How can a nanobody cover a sheet rich in aromatic and aliphatic side chains, reach the neighboring helices, and still satisfy the polar groups it buries? That is the problem posed by this site on a DUF600 family protein from Bacillaceae.

Target sequence: MEKELNRLYREVAETVNEMIPEEWEKFYFYAQISETGGGTYFFYNNLRSKEKYKYSVGIPFKYEVDEEEFERKEDSLYKLSKELRNVFKDNQQKTLVLLYDVS

Starting nanobody: QVQLVESGGGLVQPGGSLRLSCAASGFTLSDYINAWFRQAPGKEREGVSWLLDEAGATTYVDSVKDRFTISRHNANNTVYLQMNMLKPEDTAIYYCAALRIYYPGDIVGGSDYWGQGTQVTVSS

Predicted starting complex, target first:
């Protein structure tokens, strides 16, 4: 269980780091998982404005990113979120929040 | 006994305002991410606003940014959602949530807490 959790945490962090187009200090990764749908989002701060958090959905509208690649990474995060939920065996109220801090 | 209780919902005309309250008992709100979610008929429950840390960092989905404000009063263990410039598309059941933060290295799950919801209807 610990090895599987550490892999999943690392893969979330690596994927989110690739999606953020600037230097960051912290992010909160949020996932809502349901039978009919769901989504993943994250909120991150910039090292220059640590009190202000940006919403991941806004990244493709504010930066020149490959939109198709960005979507594939969102899909990967959703898959990882389902794996994390299964490790914790939480089948109710399908919200997961992870905090990463590079400080 | 642990619970979250929402209040302040109701019927309001487009352009109006409402303030939702969520009182927590049995636990301390500031130990969790405090959030508001909403669910419109036939849609998935979606996050609307988050209060991310004890320093008061907040964030919002774009559709409510600059119209909604989340805040917390630690003394009465209550989180609020001020909703201004309301639109018909804001019509939903609004839920208060206290979300457990998982840190890398955590091997034990925890509990999130959810209210039962309060109806907000924006209609002429």
């Amino acid at each position: 269980m610990e090895k599987e959790l550490n892999r999943l945490y690392r893969e979330v962090a690596e994927t989110v780091n690739e999606m953020i187009p600037e230097e960051w200090e912290k992010f909160y990764f949020y996932a809502q998982i349901s039978e009919t749908g769901g989504g993943t989002y994250f909120f991150y701060n910039n090292l220059r404005s640590k009190e202000k958090y940006k919403y991941s959905v806004g990244i493709p509208f504010k930066y020149e990113v490959d939109e198709e690649e960005f979507e594939r990474k969102e899909d990967s995060l959703y898959k990882l979120s389902k794996e994390l939920r299964n490790v914790f065996k939480d089948n109710q109220q399908k919200t997961l929040v992870l905090l990463y801090d590079v400080s | 006994q642990v619970q979250l209780v929402e209040s302040g919902g109701g019927l309001v005309q487009p352009g109006g305002s409402l303030r939702l309250s969520c009182a927590a008992s049995g636990f301390t709100l500031s130990d969790y991410i405090n959030a508001w979610f909403r669910q419109a008929p036939g849609k998935e429950r979606e996050g609307v606003s988050w209060l991310l840390d004890e320093a008061g960092a907040t964030t919002y989905v774009d559709s409510v940014k600059d119209r909604f404000t989340i805040s917390r009063h630690n003394a009465n263990n209550t989180v609020y959602l001020q909703m201004n410039m309301l639109k018909p598309e804001d019509t939903a059941i609004y839920y208060c949530a206290a979300l457990r933060i998982y840190y890398p290295g955590d091997i034990v799950g925890g509990s999130d807490y959810w209210g039962q919801g309060t109806q907000v209807t924006v209609s002429s």

All structures, gains and losses here are computational estimates, not measurements. Each candidate is built on and compared with the best design so far, called the template. Numbering is sequential along each chain rather than by an antibody scheme, and residues belong to the binder unless marked as the target's.

## Candidate 1

The variant with P to F at position 104 and I to F at position 107 is predicted to bind far worse. In the template's CDR3, P104 rests against target Y9 and Y100, and I107 against target L5. No reliable pose emerges, so crowding by the new rings is only a possibility.

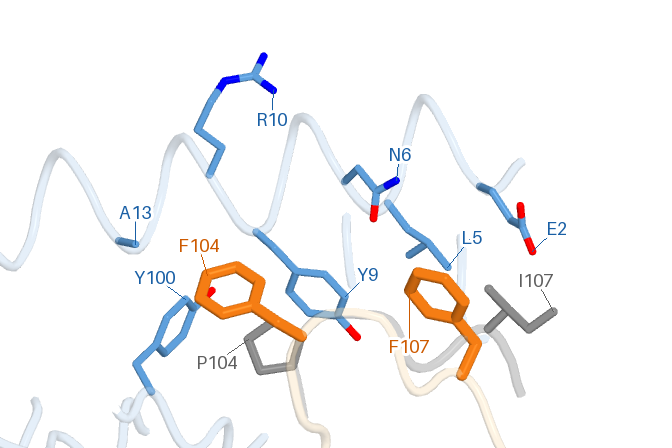
P to F at 104 and I to F at 107 near target L5, Y9 and Y100, with old side chains gray, new ones orange and target residues blue. Only one of the repeated predictions is pictured each time, with dashes for its possible hydrogen bonds; the text goes by what most predictions agree on, which may be fewer bonds.

## Candidate 2

With L to E at position 52, Y to F at position 102 and P to Y at position 104, the modelled binder engages the target far less strongly. L52, in CDR2, normally lies against target Y28, F43 and Y53, where burying a carboxylate could be costly. The variant cannot be placed reliably, and both CDR3 mutations also alter contact residues.

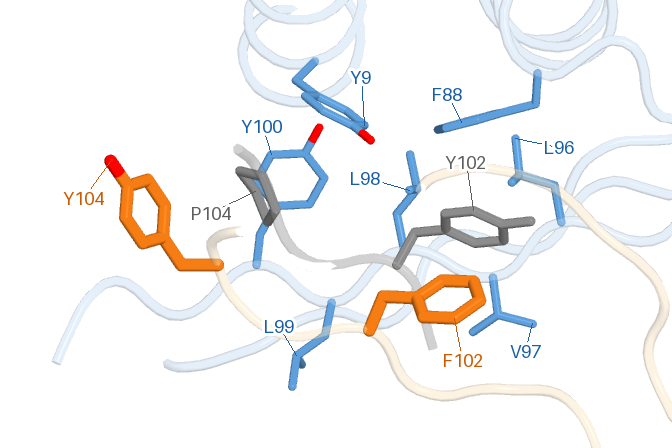
Y to F at 102 and P to Y at 104, laid onto the template's pose, near target Y9, F88 and Y100.

## Candidate 3

Carrying W to I at position 50 and L to F at position 52, the computed complex appears less stable. Both original residues touch target F43. Reshaping them may spoil the fit around that ring, although the new geometry is uncertain.

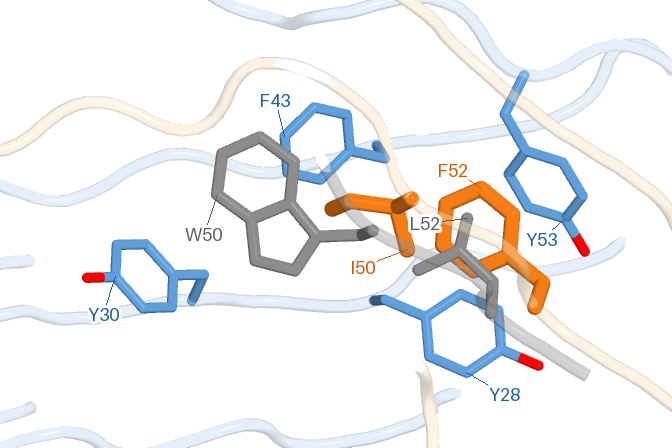
W to I at 50 and L to F at 52 near target Y28, Y30, F43 and Y53.

## Candidate 4

Think of L to Y at position 99 with I to R at position 107 as a predicted downgrade. Binder L99 and I107 meet target V97 and L5, respectively. More polar replacements may suit these aliphatic partners poorly, but there is no dependable pose to check.

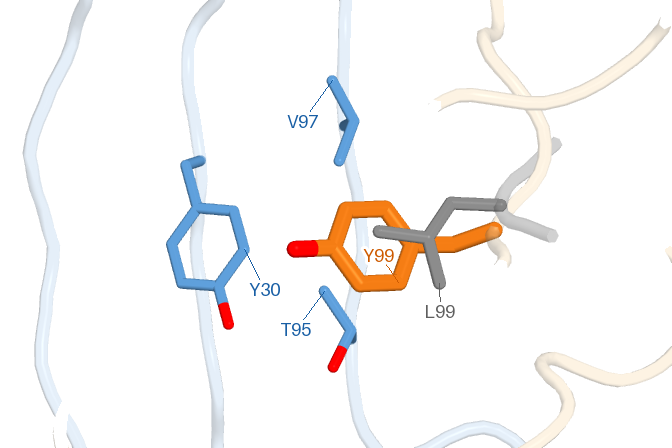
L to Y at 99 near target Y30, T95 and V97.

## Candidate 5

Consider I to A at position 33, G to Y at position 56 and Y to R at position 103. Predicted affinity is greatly raised, and all three mutations enter the template.

In CDR1, A33 keeps isoleucine's contact with target V97 but leaves target Y28. Position 56 still has no steady partner, and R103 lies against target L99 as tyrosine did. D53 gains a hydrogen bond to target Y53, while framework F37 and V61 lose contact with target Y30 and Y55. A smaller residue 33 may let CDR2 settle better, but no mutation can be credited alone.

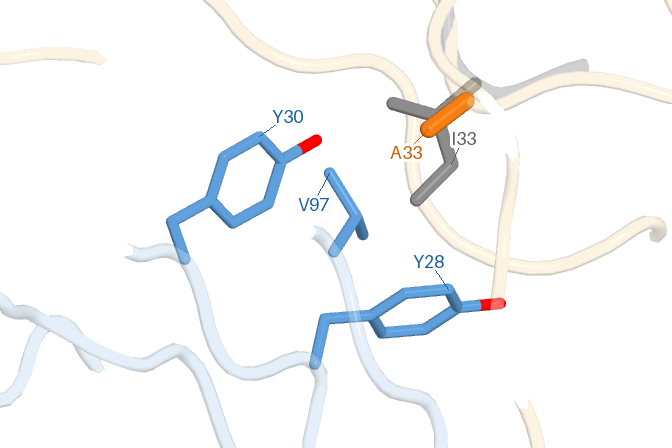
I to A at 33 near target Y28, Y30 and V97.

## Candidate 6

The variant with L to Y at position 99 and Y to M at position 102 is expected to bind worse. Y99 keeps leucine's partners. M102 preserves the backbone hydrogen bonds to target V97 and L99 but loses target L96, perhaps covering less surface than a ring. D112 gains a hydrogen bond to target T95, while D53 loses its bond to target Y53.

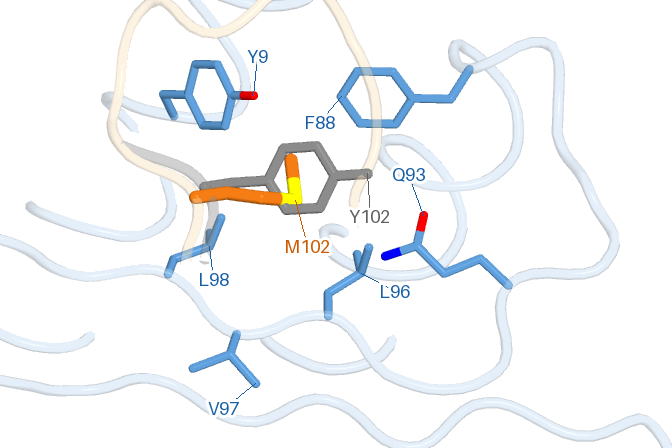
Y to M at 102 near target F88, L96 and L98.

## Candidate 7

With A to V at position 33, V to G at position 108 and D to N at position 112, the modelled binder engages less strongly. N112 gains a hydrogen bond to the backbone of target T95, and G108 grazes target F88. Residue 33 shifts from target V97 to target Y28, which isoleucine also touched, so bulk there may be unwelcome.

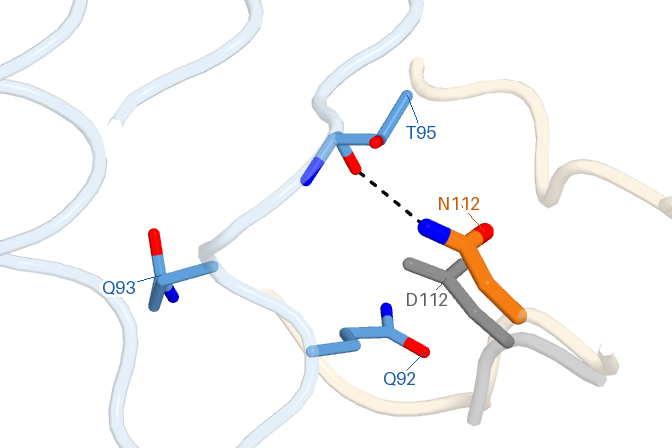
D to N at 112 near target Q92, Q93 and T95.

## Candidate 8

Carrying L to A at position 52, P to W at position 104 and D to Q at position 112, the computed complex appears far less stable. Alanine may underfill leucine's aromatic surroundings, and tryptophan removes proline's backbone constraint. Without a trustworthy pose, both remain inferences.

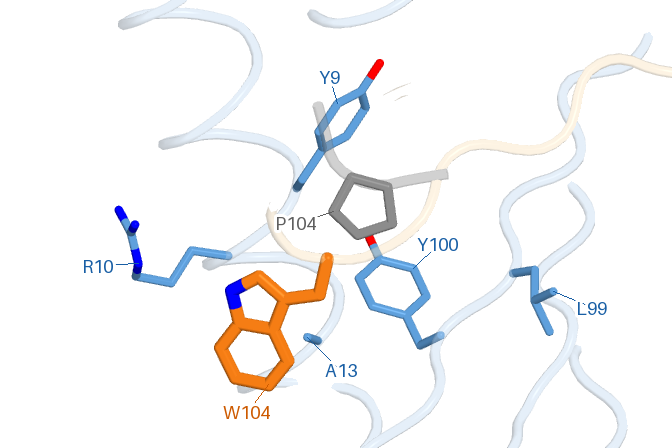
P to W at 104 near target Y9 and Y100.

## Candidate 9

Think of L to Y at position 52 with T to S at position 59 as a large predicted downgrade. S59 still touches target F43, but target Y53 loses both its packing with residue 52 and its hydrogen bond to D53. Binder L99 also leaves target T95, suggesting a shift beyond CDR2.

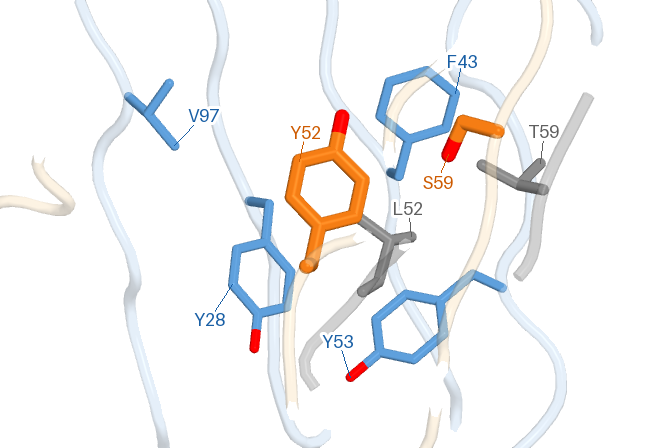
L to Y at 52 and T to S at 59 near target Y28, F43 and Y53.

## Candidate 10

Consider R to G at position 103, G to R at position 105 and D to E at position 112. Predicted affinity is lowered. The longer E112 reaches target Q93 and the backbone of target K94, while R105 makes little contact. G103 gives up target L99 and gains a backbone hydrogen bond to target Y9 as D106 loses one. The lost packing may outweigh the gains.

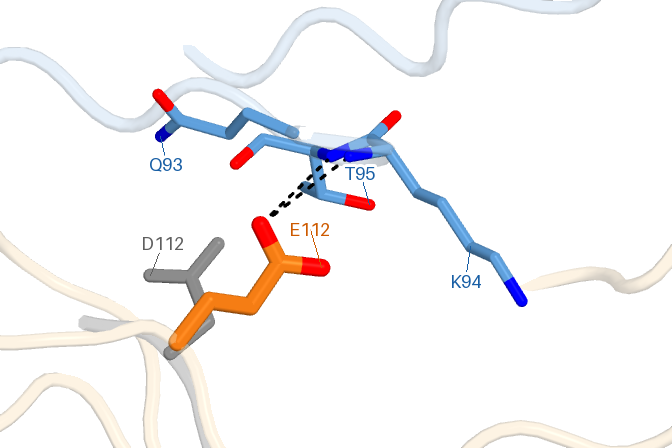
D to E at 112 near target Q93, K94 and T95.

## Candidate 11

The variant with L to G at position 52, P to V at position 104 and G to Y at position 110 is predicted to bind far worse. Glycine gives up nearly all of leucine's packing, V104 keeps target Y100 but loses target Y9, and Y110 finds no steady partner. A new salt bridge from E54 to target K26 apparently cannot compensate.

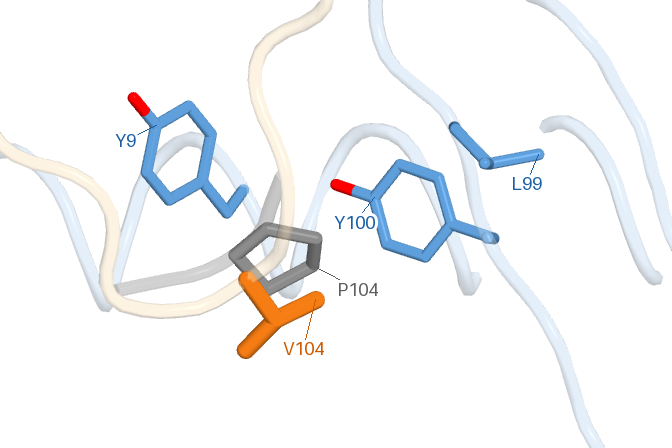
P to V at 104 near target Y9, L99 and Y100.

## Candidate 12

With L to W at position 99, I to Y at position 101 and Y to S at position 102, the modelled binder engages far less strongly. W99 and Y101 add contacts, and R103 forms a salt bridge with target D101. Yet S102 retains only the backbone hydrogen bonds, abandoning target F88, L96 and L98. Uncovering that hydrophobic patch is a plausible cost.

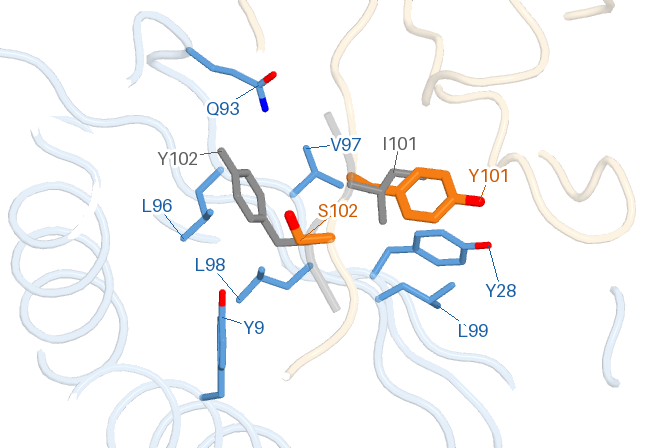
I to Y at 101 and Y to S at 102 near target L96, V97, L98 and L99.

## Candidate 13

Carrying D to R at position 53, I to F at position 101 and R to K at position 103, the computed complex appears far less stable. In the template, D53 forms a salt bridge with target K26, while I101 and R103 touch target L99. Reversing the charge could turn attraction into repulsion, though the pose is unresolved.

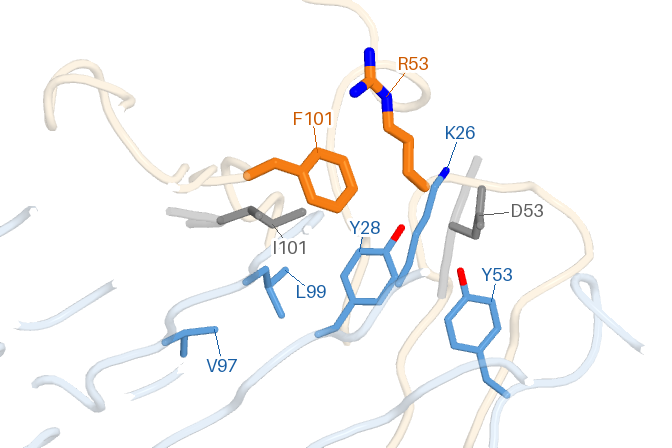
D to R at 53 and I to F at 101 near target K26, Y53 and L99.

## Candidate 14

Think of R to F at position 100 with V to G at position 108 as a predicted upgrade, and both mutations join the template. F100 only brushes target V97, as arginine did, and G108 gains a marginal contact with target F88. These contacts do not explain the gain. G108 also appears in the weaker candidate 7, so its own contribution is unclear.

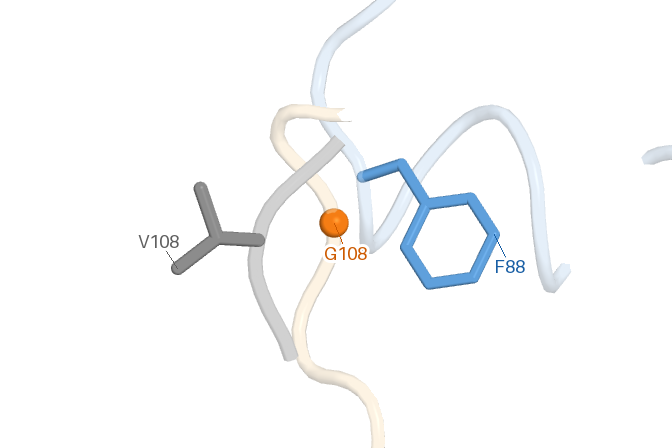
V to G at 108 near target F88.

## Candidate 15

Consider L to F at position 52, Y to F at position 102 and D to P at position 106. Predicted affinity is sharply lowered, although both phenylalanines add packing. P106 loses the backbone hydrogen bond to target Y9, W50 leaves target Y41, and D53 loses its salt bridge and its backbone bond to target Y28. The ring at 52 may displace its neighbors.

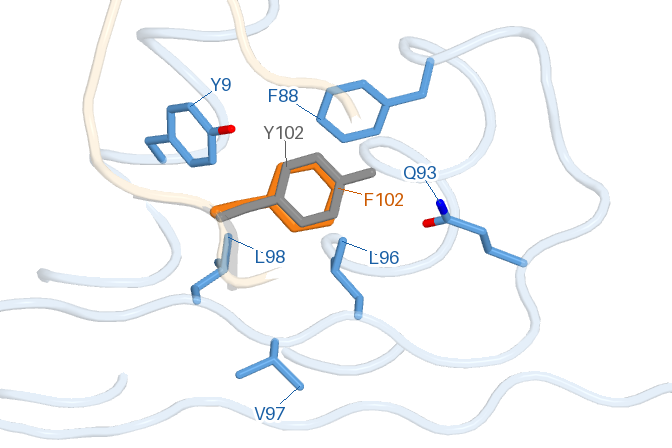
Y to F at 102 near target Y9, F88, L96 and L98.

## Candidate 16

The variant with Y to V at position 102 and P to F at position 104 is expected to bind far worse. Both positions keep their partners, so local contacts explain little. Elsewhere, R103 leaves target L99 and D53 loses its backbone bond to target Y28, perhaps because CDR3 sits differently without proline.

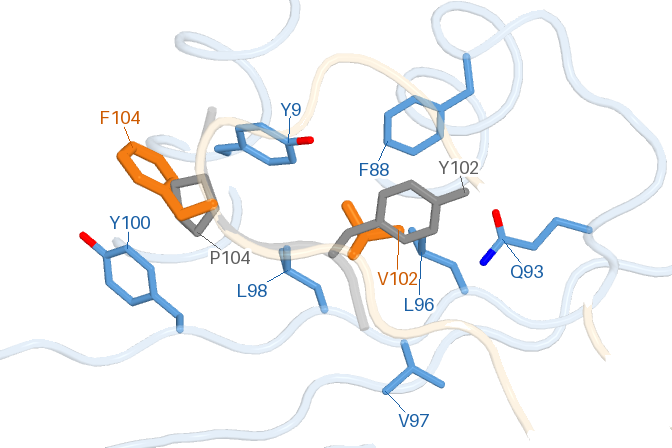
Y to V at 102 and P to F at 104 near target Y9, F88 and Y100.

## Candidate 17

With L to Y at position 52 and D to V at position 53, the modelled binder engages far less strongly. Y52 keeps leucine's partners, but valine cannot reproduce the salt bridge to target K26 or the side-chain hydrogen bonds to target Y28 and Y53. E54 takes over the salt bridge, suggesting that charge pairing alone is not enough.

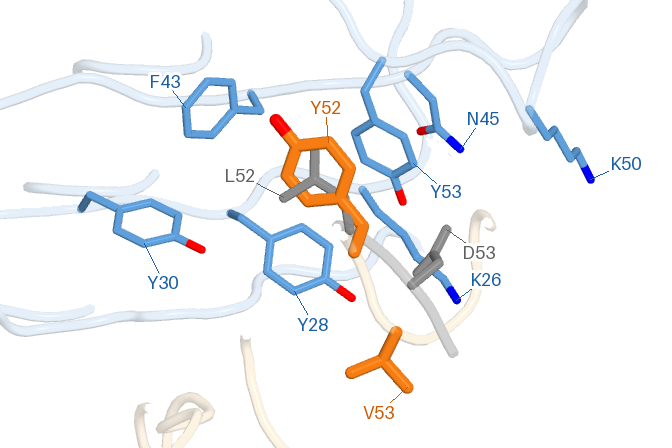
L to Y at 52 and D to V at 53 near target K26, Y28 and Y53.

## What the target asks of a binder

Candidate 14 is the best overall, predicted to bind far better than the start. It carries I to A at position 33, G to Y at 56, R to F at 100, Y to R at 103 and V to G at 108.

Final sequence: QVQLVESGGGLVQPGGSLRLSCAASGFTLSDYANAWFRQAPGKEREGVSWLLDEAYATTYVDSVKDRFTISRHNANNTVYLQMNMLKPEDTAIYYCAALFIYRPGDIGGGSDYWGQGTQVTVSS

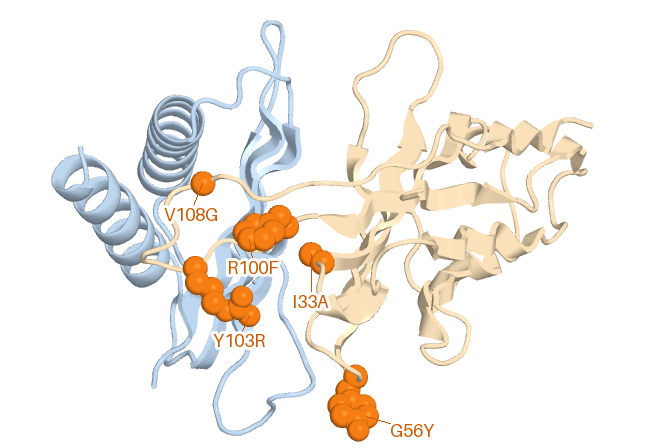
The whole final complex, with the target pale blue, the binder pale orange and side chains that differ from the start as orange spheres.

Every candidate combines mutations, so preferences at single positions are inferences. In CDR2, the predictions favor tryptophan at 50 and a medium aliphatic leucine at 52 against the target's aromatic sheet, with aspartate at 53 serving target K26, Y28 and Y53. Nearby, they lean toward a small residue at 33.

In CDR3, they favor aliphatic residues at 99, 101 and 107, and a compact proline at 104 against target Y9 and Y100. They also favor tyrosine at 102, whose backbone pairs with the target strand while its ring covers target F88, L96 and L98. The changes to avoid are resizing 52, removing the carboxylate at 53, shrinking 102 and replacing proline at 104, even when new contacts appear elsewhere.